# Reading a nanobody interface, one change at a time

The target is a glutaredoxin domain-containing protein from Chloroflexus, possibly represented here by a single domain. Its binding site brings together two helical stretches, a strand and neighbouring loops.

Target sequence: MAWQLTLYSAADCDDTAQTRALLHERQIVFHEHSIDHDPVAEQFVVFINGGYRSTPTLVFAAGRFKLVVTEPTEAELETALQIAAGLPPAH

The binder is a 124-residue nanobody that starts as: QVQLVESVGGLVQPGDSLRLSCAASGPSFSGLSFAWFRQVPGKEREFVSHINSNGKTKYADSVEGRFTISRDSAKRTVYLQMNTLAPEDTAAYYCAADSRIDIGNFRIILDASWGQGTLVTVSS

Predicted starting complex, target first:
Amino acid sequence: MAWQLTLYSAADCDDTAQTRALLHERQIVFHEHSIDHDPVAEQFVVFINGGYRSTPTLVFAAGRFKLVVTEPTEAELETALQIAAGLPPAH
Amino acid sequence: QVQLVESVGGLVQPGDSLRLSCAASGPSFSGLSFAWFRQVPGKEREFVSHINSNGKTKYADSVEGRFTISRDSAKRTVYLQMNTLAPEDTAAYYCAADSRIDIGNFRIILDASWGQGTLVTVSS
Repeated sequence: MAWQLTLYSAADCDDTAQTRALLHERQIVFHEHSIDHDPVAEQFVVFINGGYRSTPTLVFAAGRFKLVVTEPTEAELETALQIAAGLPPAH
Repeated sequence: QVQLVESVGGLVQPGDSLRLSCAASGPSFSGLSFAWFRQVPGKEREFVSHINSNGKTKYADSVEGRFTISRDSAKRTVYLQMNTLAPEDTAAYYCAADSRIDIGNFRIILDASWGQGTLVTVSS
């Protein structure tokens, strides 16, 4: 089952650095998008967070589905990985 | 996939009010979350307001107290009531929607849709 992980980040965000370190420690492949200089990414993050410019925001994409978790704890990251592994591809 | 069509905007004077609507067509309305964004030409699109499927709202600081987002399931429409308009509110206004399911701190989201935008001009 293939999913892709994007970490949406902002400069000088301590929570982002902690989340990035956890992803590296667990050898999880991800793409990082800074919202500071990417208006399309910022618009997306604000919309999926209900109007808040929140980072870090993790998006696991699997077909038509996006699993989103914002400012996760280590336990929430583990739960997100388990949920993402169970997401079906489109069809 | 939901299709979104904004109402015709307008030219108004400072201090006037204007109501925008965003009609949603497609298989579902009740599970959608909606937002308004705006864009001044040559500038980045900025967040205006959000309303979730339960009716909870959020506003950008620059419009809070003046703008109100609301939804009407019977009419399958989202509104932006804009009061006390000022020249800095001049922009193209866009509505957006997605389907989402909240599970604790997680959200499962399906495709977003955007309207084509409508111009609001507040004279100086």

Numbering runs sequentially along each chain and follows no antibody scheme. The target's helices contribute residues from P39 to N49 and from E76 to I83, and its strand contributes F65 to T70. The nanobody meets them with its CDR loops and part of its framework.

All structures and binding effects here are computed, not measured in a laboratory. Each mutant is compared with the reference, the best design so far.

## 1. F106→Y

What's the binding verdict on F106→Y in CDR3?

Prediction: Indifferent, with no real change.

The binder's F106 rests against target L67, V69, E76, T79, A80 and I83. Tyrosine adds a hydrogen bond to the E76 backbone but gives up L67 and I83, so the polar gain may offset lost packing. Phenylalanine stays.

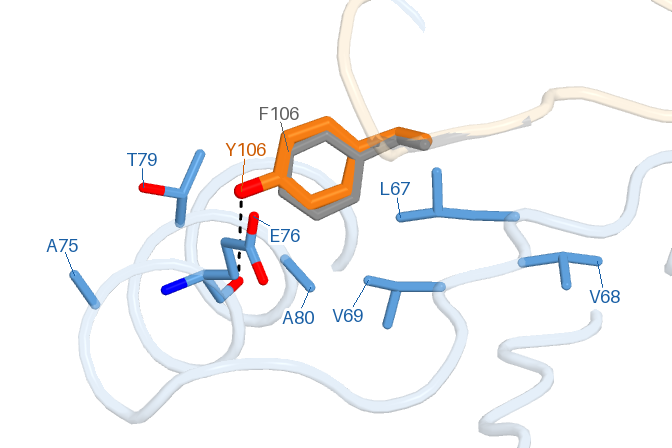
F106→Y, with the old side chain in gray, the new one in orange, and target residues including L67, V69 and E76 in blue. Here and below, any dashes link polar atoms that lie close in one sampled model; the description keeps to bonds found in a majority of the models.

## 2. D98→N

Does D98→N in CDR3 weaken or strengthen the association with the target?

Prediction: It weakens it.

Aspartate and its neutral counterpart asparagine both lie against target F47, and the mutant even gains a contact between binder R45 and target Q43. These contacts do not explain the loss. D98 is kept.

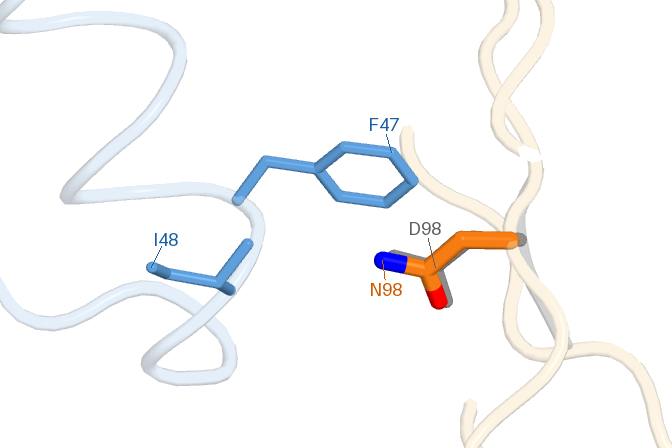
D98→N beside target F47 and I48.

## 3. S33→G

Is binding preserved, improved or reduced following S33→G in CDR1?

Prediction: Greatly reduced.

Serine only grazes target F47, yet the glycine mutant cannot be placed reliably on the target. Glycine allows more backbone freedom, so serine may help hold the local shape of the binder. S33 remains.

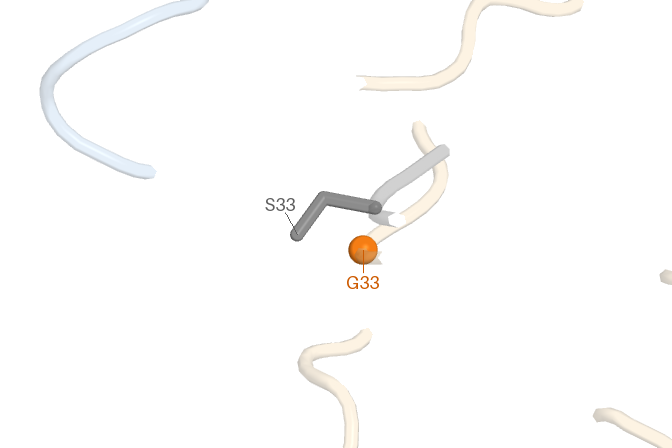
S33→G, with no target residue near enough to be drawn.

## 4. R107→W

What happens to binding if we go with R107→W in CDR3?

Prediction: Binding gets weaker.

Arginine hydrogen-bonds to target N49, T70 and the backbone of I48. It also lies against target V68, and their backbones pair. The tryptophan mutant has no dependable bound structure, plausibly because a rigid ring cannot reproduce that polar network. The reference keeps arginine.

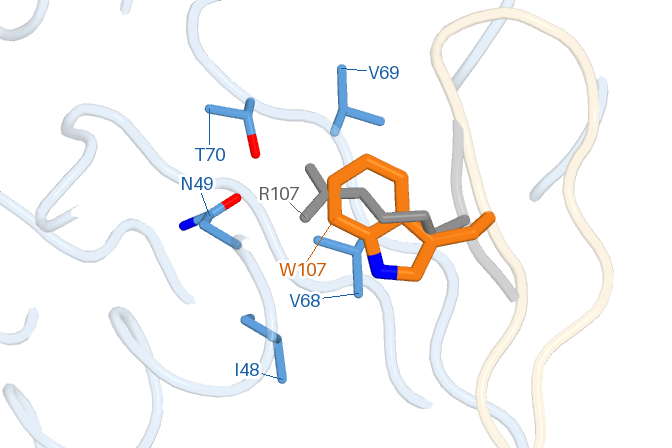
R107→W among target I48, N49, V68 and T70.

## 5. K58→L

What's the verdict on K58→L in CDR2?

Prediction: Strongly unfavorable, with much weaker binding.

Lysine lies along target loop residues G51 and Y52. With leucine, how the binder sits becomes uncertain. A shorter, branched, uncharged side chain may lack the reach or polarity that suits this loop, and the change is dropped.

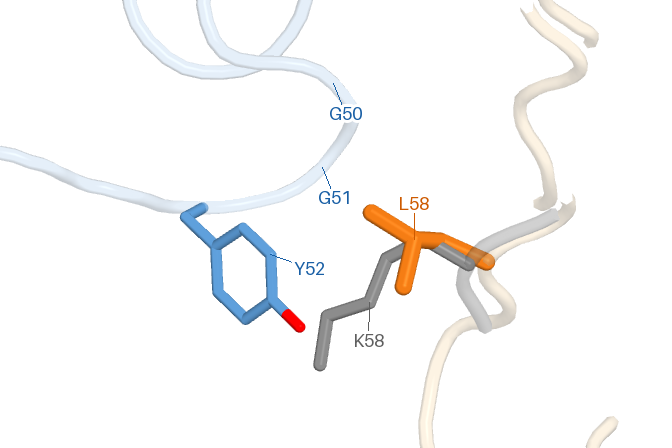
K58→L next to target G50, G51 and Y52.

## 6. F106→L

Does the F106→L mutant hold the target more weakly or more strongly?

Prediction: Neither.

Leucine keeps target L67, V69, T79 and A80 while losing E76 and I83. This largely nonpolar patch between strand and helix seems to accept a sizeable hydrophobic group with or without a ring. F106 stays in the reference.

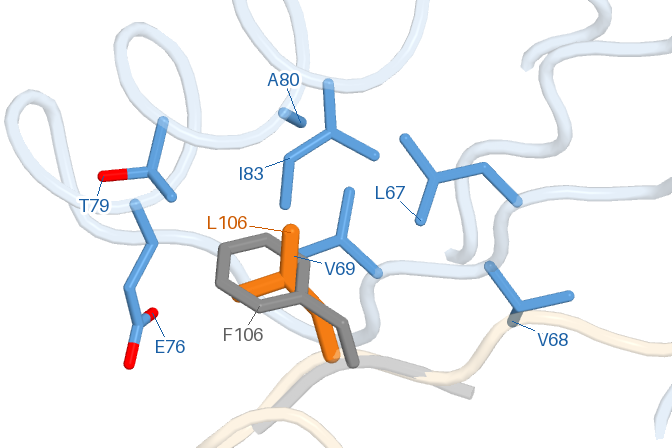
F106→L with target L67, V69, E76, T79, A80 and I83.

## 7. L110→Q

Following L110→Q in CDR3, is binding preserved, improved or reduced?

Prediction: Improved.

Both side chains rest against target F65, so the contacts leave the gain unexplained. One possibility is that glutamine's methylenes maintain the packing while its amide better suits nearby water. The Q110 mutant becomes the reference.

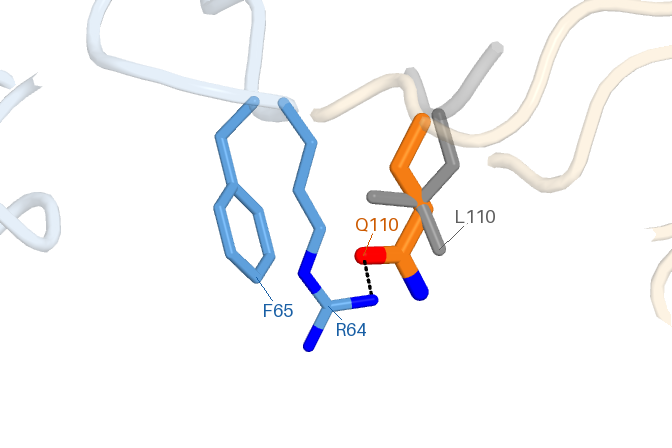
L110→Q beside target R64 and F65.

## 8. I108→L

What happens to binding with I108→L in CDR3?

Prediction: It gets weaker.

Isoleucine brushes target F65, K66, L67 and I83, whereas leucine settles against F65. The two are equal in size, so shape is the likelier cause: isoleucine branches close to the backbone and may favor an extended chain beside the target strand. I108 is retained.

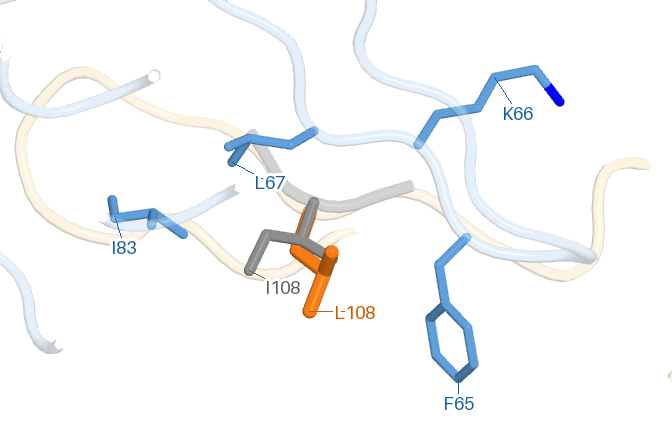
I108→L with target F65, K66, L67 and I83.

## 9. Q110→E

What's the binding verdict on Q110→E?

Prediction: Unfavorable, with far weaker binding.

Glutamate keeps the contact with target F65 and forms a salt bridge to target R64. Binder D111 switches its own bridge from R64 to target K66, and binder A112 reaches target F47. None of this clearly explains the loss, although adjacent negative charges could repel each other or be costly to strip of water. Q110 stays.

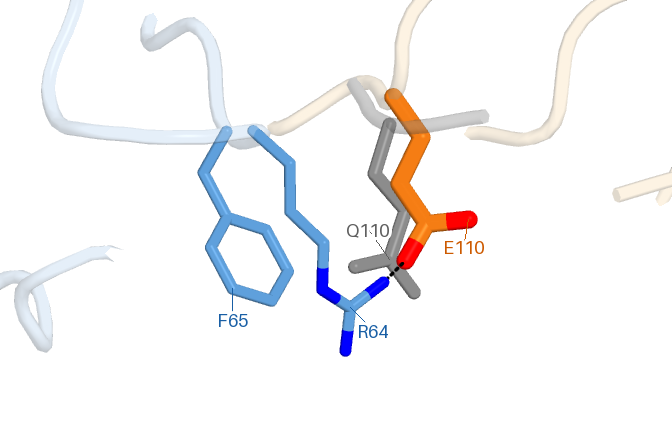
Q110→E beside target R64 and F65.

## 10. K58→R

Does K58→R weaken or strengthen the association?

Prediction: It does neither.

Arginine preserves the packing against target G51 and Y52 and adds a hydrogen bond to the G51 backbone. Taken with the leucine mutant, this suggests that a long, positively charged side chain suits the position, and that the extra bond adds little. Lysine remains.

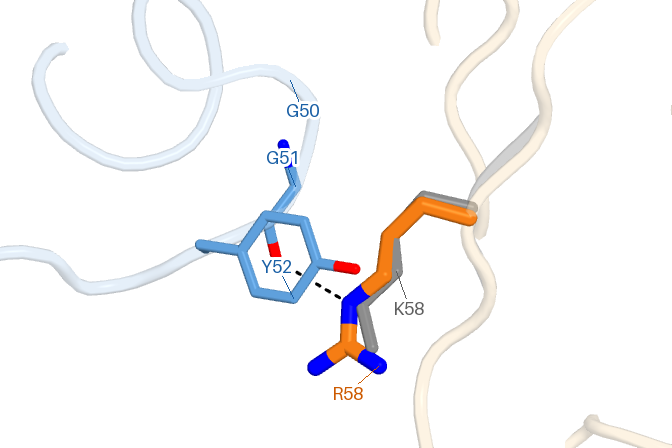
K58→R next to target G50, G51 and Y52.

## 11. R107→G

Is binding preserved, improved or reduced after R107→G?

Prediction: Sharply reduced.

Glycine removes the side chain that links target I48, N49 and T70, and no trustworthy bound arrangement emerges. It could in principle still pair with the backbone of target V68, but that appears insufficient. R107 is kept.

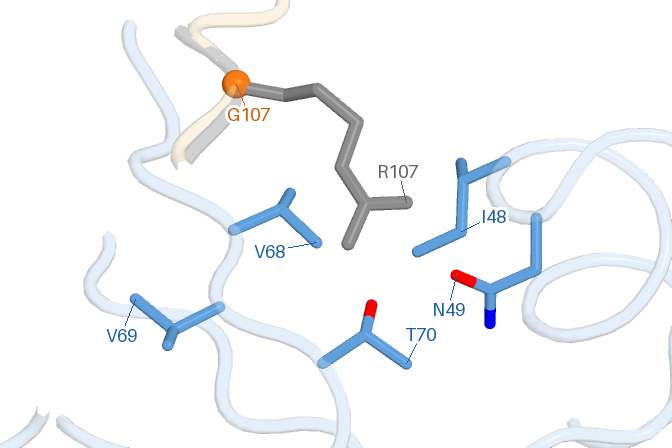
R107→G among target I48, N49, V68 and T70.

## 12. R107→F

What happens to binding if we choose R107→F?

Prediction: Binding gets much weaker.

Phenylalanine touches target I48 and V68 and keeps the backbone pairing, but arginine's side-chain hydrogen bonds vanish. Binder I108 and I109 gain packing along the target strand, while binder R100 and N105 lose some contact with the helices. Nonpolar contact seems a poor substitute for the polar network, and arginine stays.

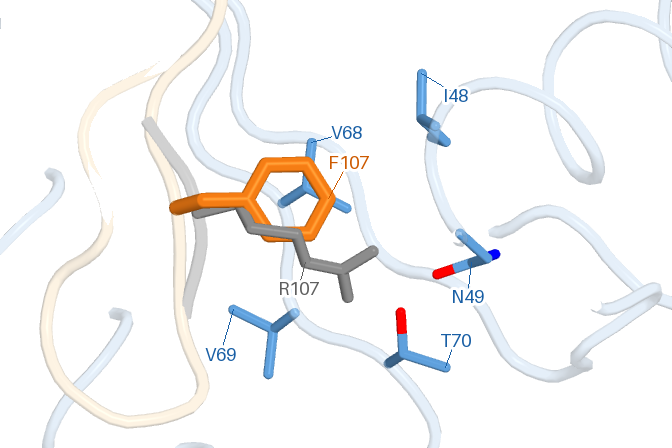
R107→F with target I48, N49, V68 and T70.

## 13. R107→D

What's the verdict on R107→D?

Prediction: Highly unfavorable, with much weaker binding.

Aspartate reverses the charge and shortens the side chain, and the modelled complex is too uncertain to read. Polarity alone is apparently not enough: arginine donates hydrogen bonds at long reach, whereas aspartate accepts them close to the backbone. The reference is unchanged.

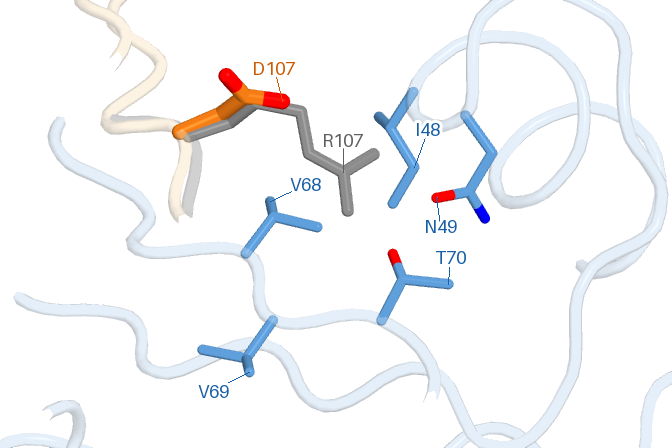
R107→D near target I48, N49, V68 and T70.

## 14. A112→I

Does A112→I in CDR3 weaken or strengthen the binder's hold?

Prediction: It strengthens it.

Alanine makes no consistent contact with the target. Isoleucine reaches target F44 and F47, probably covering aromatic surface on the helix that a methyl group leaves open. I112 joins Q110 in the reference.

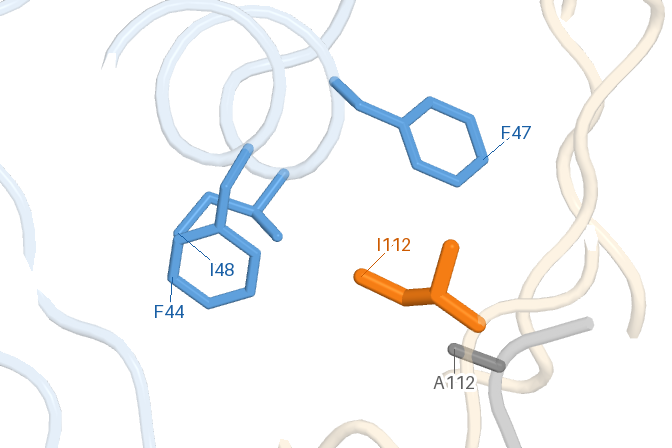
A112→I beside target F44, F47 and I48.

## 15. R100→Q

Is binding preserved, improved or reduced following R100→Q in CDR3?

Prediction: Improved.

Arginine touches target I48 and hydrogen-bonds to the backbones of target F47 and I48, while glutamine has no lasting target contact. Binder H50 now bonds to the target F47 backbone, binder I108 meets target F65, and binder I109 meets target F44.

There are losses too: binder F37 leaves target F47, and binder N105 loses a bond to the target T70 backbone. The net benefit may come from neighbours settling more favorably once arginine is gone. Q100 is carried forward.

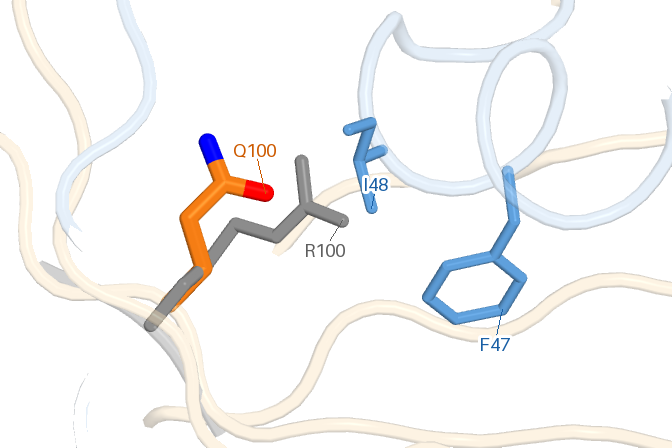
R100→Q near target F47 and I48.

## 16. I109→K

What happens to binding if we go with I109→K in CDR3?

Prediction: It gets far weaker.

Isoleucine nestles among target F44, I48, K66 and V68 and pairs with the K66 backbone. Lysine keeps that pairing but loses the packing against F44 and K66. Binder H50 and Q110 lose hydrogen bonds and binder I108 leaves target F65, although binder F37 regains target F47. A charge is probably costly in such nonpolar surroundings, and I109 stays.

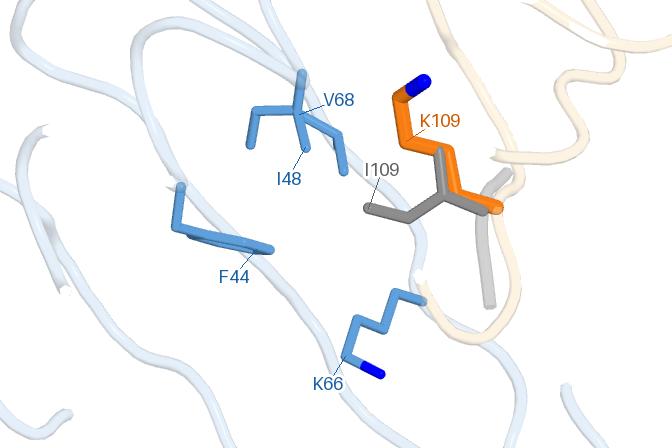
I109→K among target F44, I48, K66 and V68.

## 17. I112→W

What's the binding verdict on I112→W?

Prediction: Very unfavorable, with much weaker binding.

Tryptophan touches target F44 and F47, as isoleucine does, and binder F37 regains target F47. However, binder I108 loses target F65, and binder I109 loses its packing against target F44 and K66. The bulky ring may push these neighbours out of place. I112 is retained.

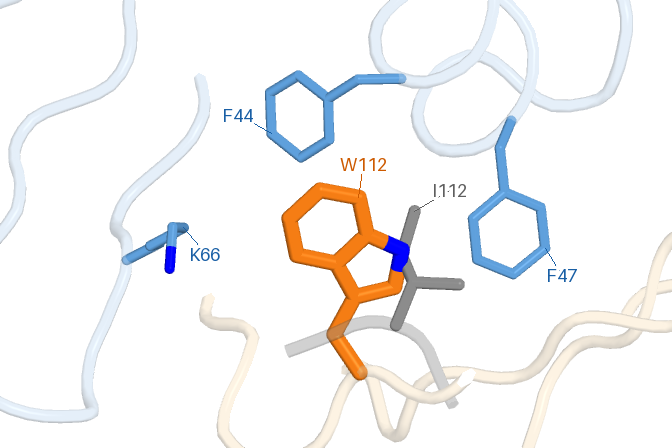
I112→W beside target F44, F47 and K66.

## What this target wants from a binder

The best design combines R100→Q, L110→Q and A112→I. It is predicted to bind far better than the starting nanobody, and its interface is modelled with confidence.

Final sequence: QVQLVESVGGLVQPGDSLRLSCAASGPSFSGLSFAWFRQVPGKEREFVSHINSNGKTKYADSVEGRFTISRDSAKRTVYLQMNTLAPEDTAAYYCAADSQIDIGNFRIIQDISWGQGTLVTVSS

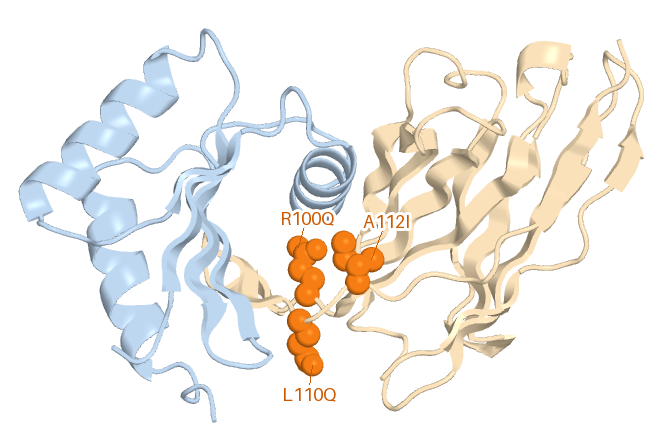
The whole final complex, with the target in pale blue, the binder in pale orange and the side chains that differ from the start as orange spheres.

The predictions favor a CDR3 that pairs with the target strand through the backbones of R107 and I109 while reaching across to the helix that bears target F44, F47 and I48. Binder position 107 does best with arginine, a long hydrogen-bond donor, ahead of aromatic, acidic or glycine replacements. Isoleucine is favored at 108, 109 and 112, where the results argue against altered branching, positive charge and excess bulk, respectively.

Elsewhere on the binder, position 106 accepts phenylalanine, tyrosine or leucine, and position 58 accepts lysine or arginine but not leucine. Neutral glutamine is favored at 100 and 110, and glutamate at 110 is best avoided despite its salt bridge. The predictions also favor keeping S33 and D98, which appear to matter more than their modest contacts suggest.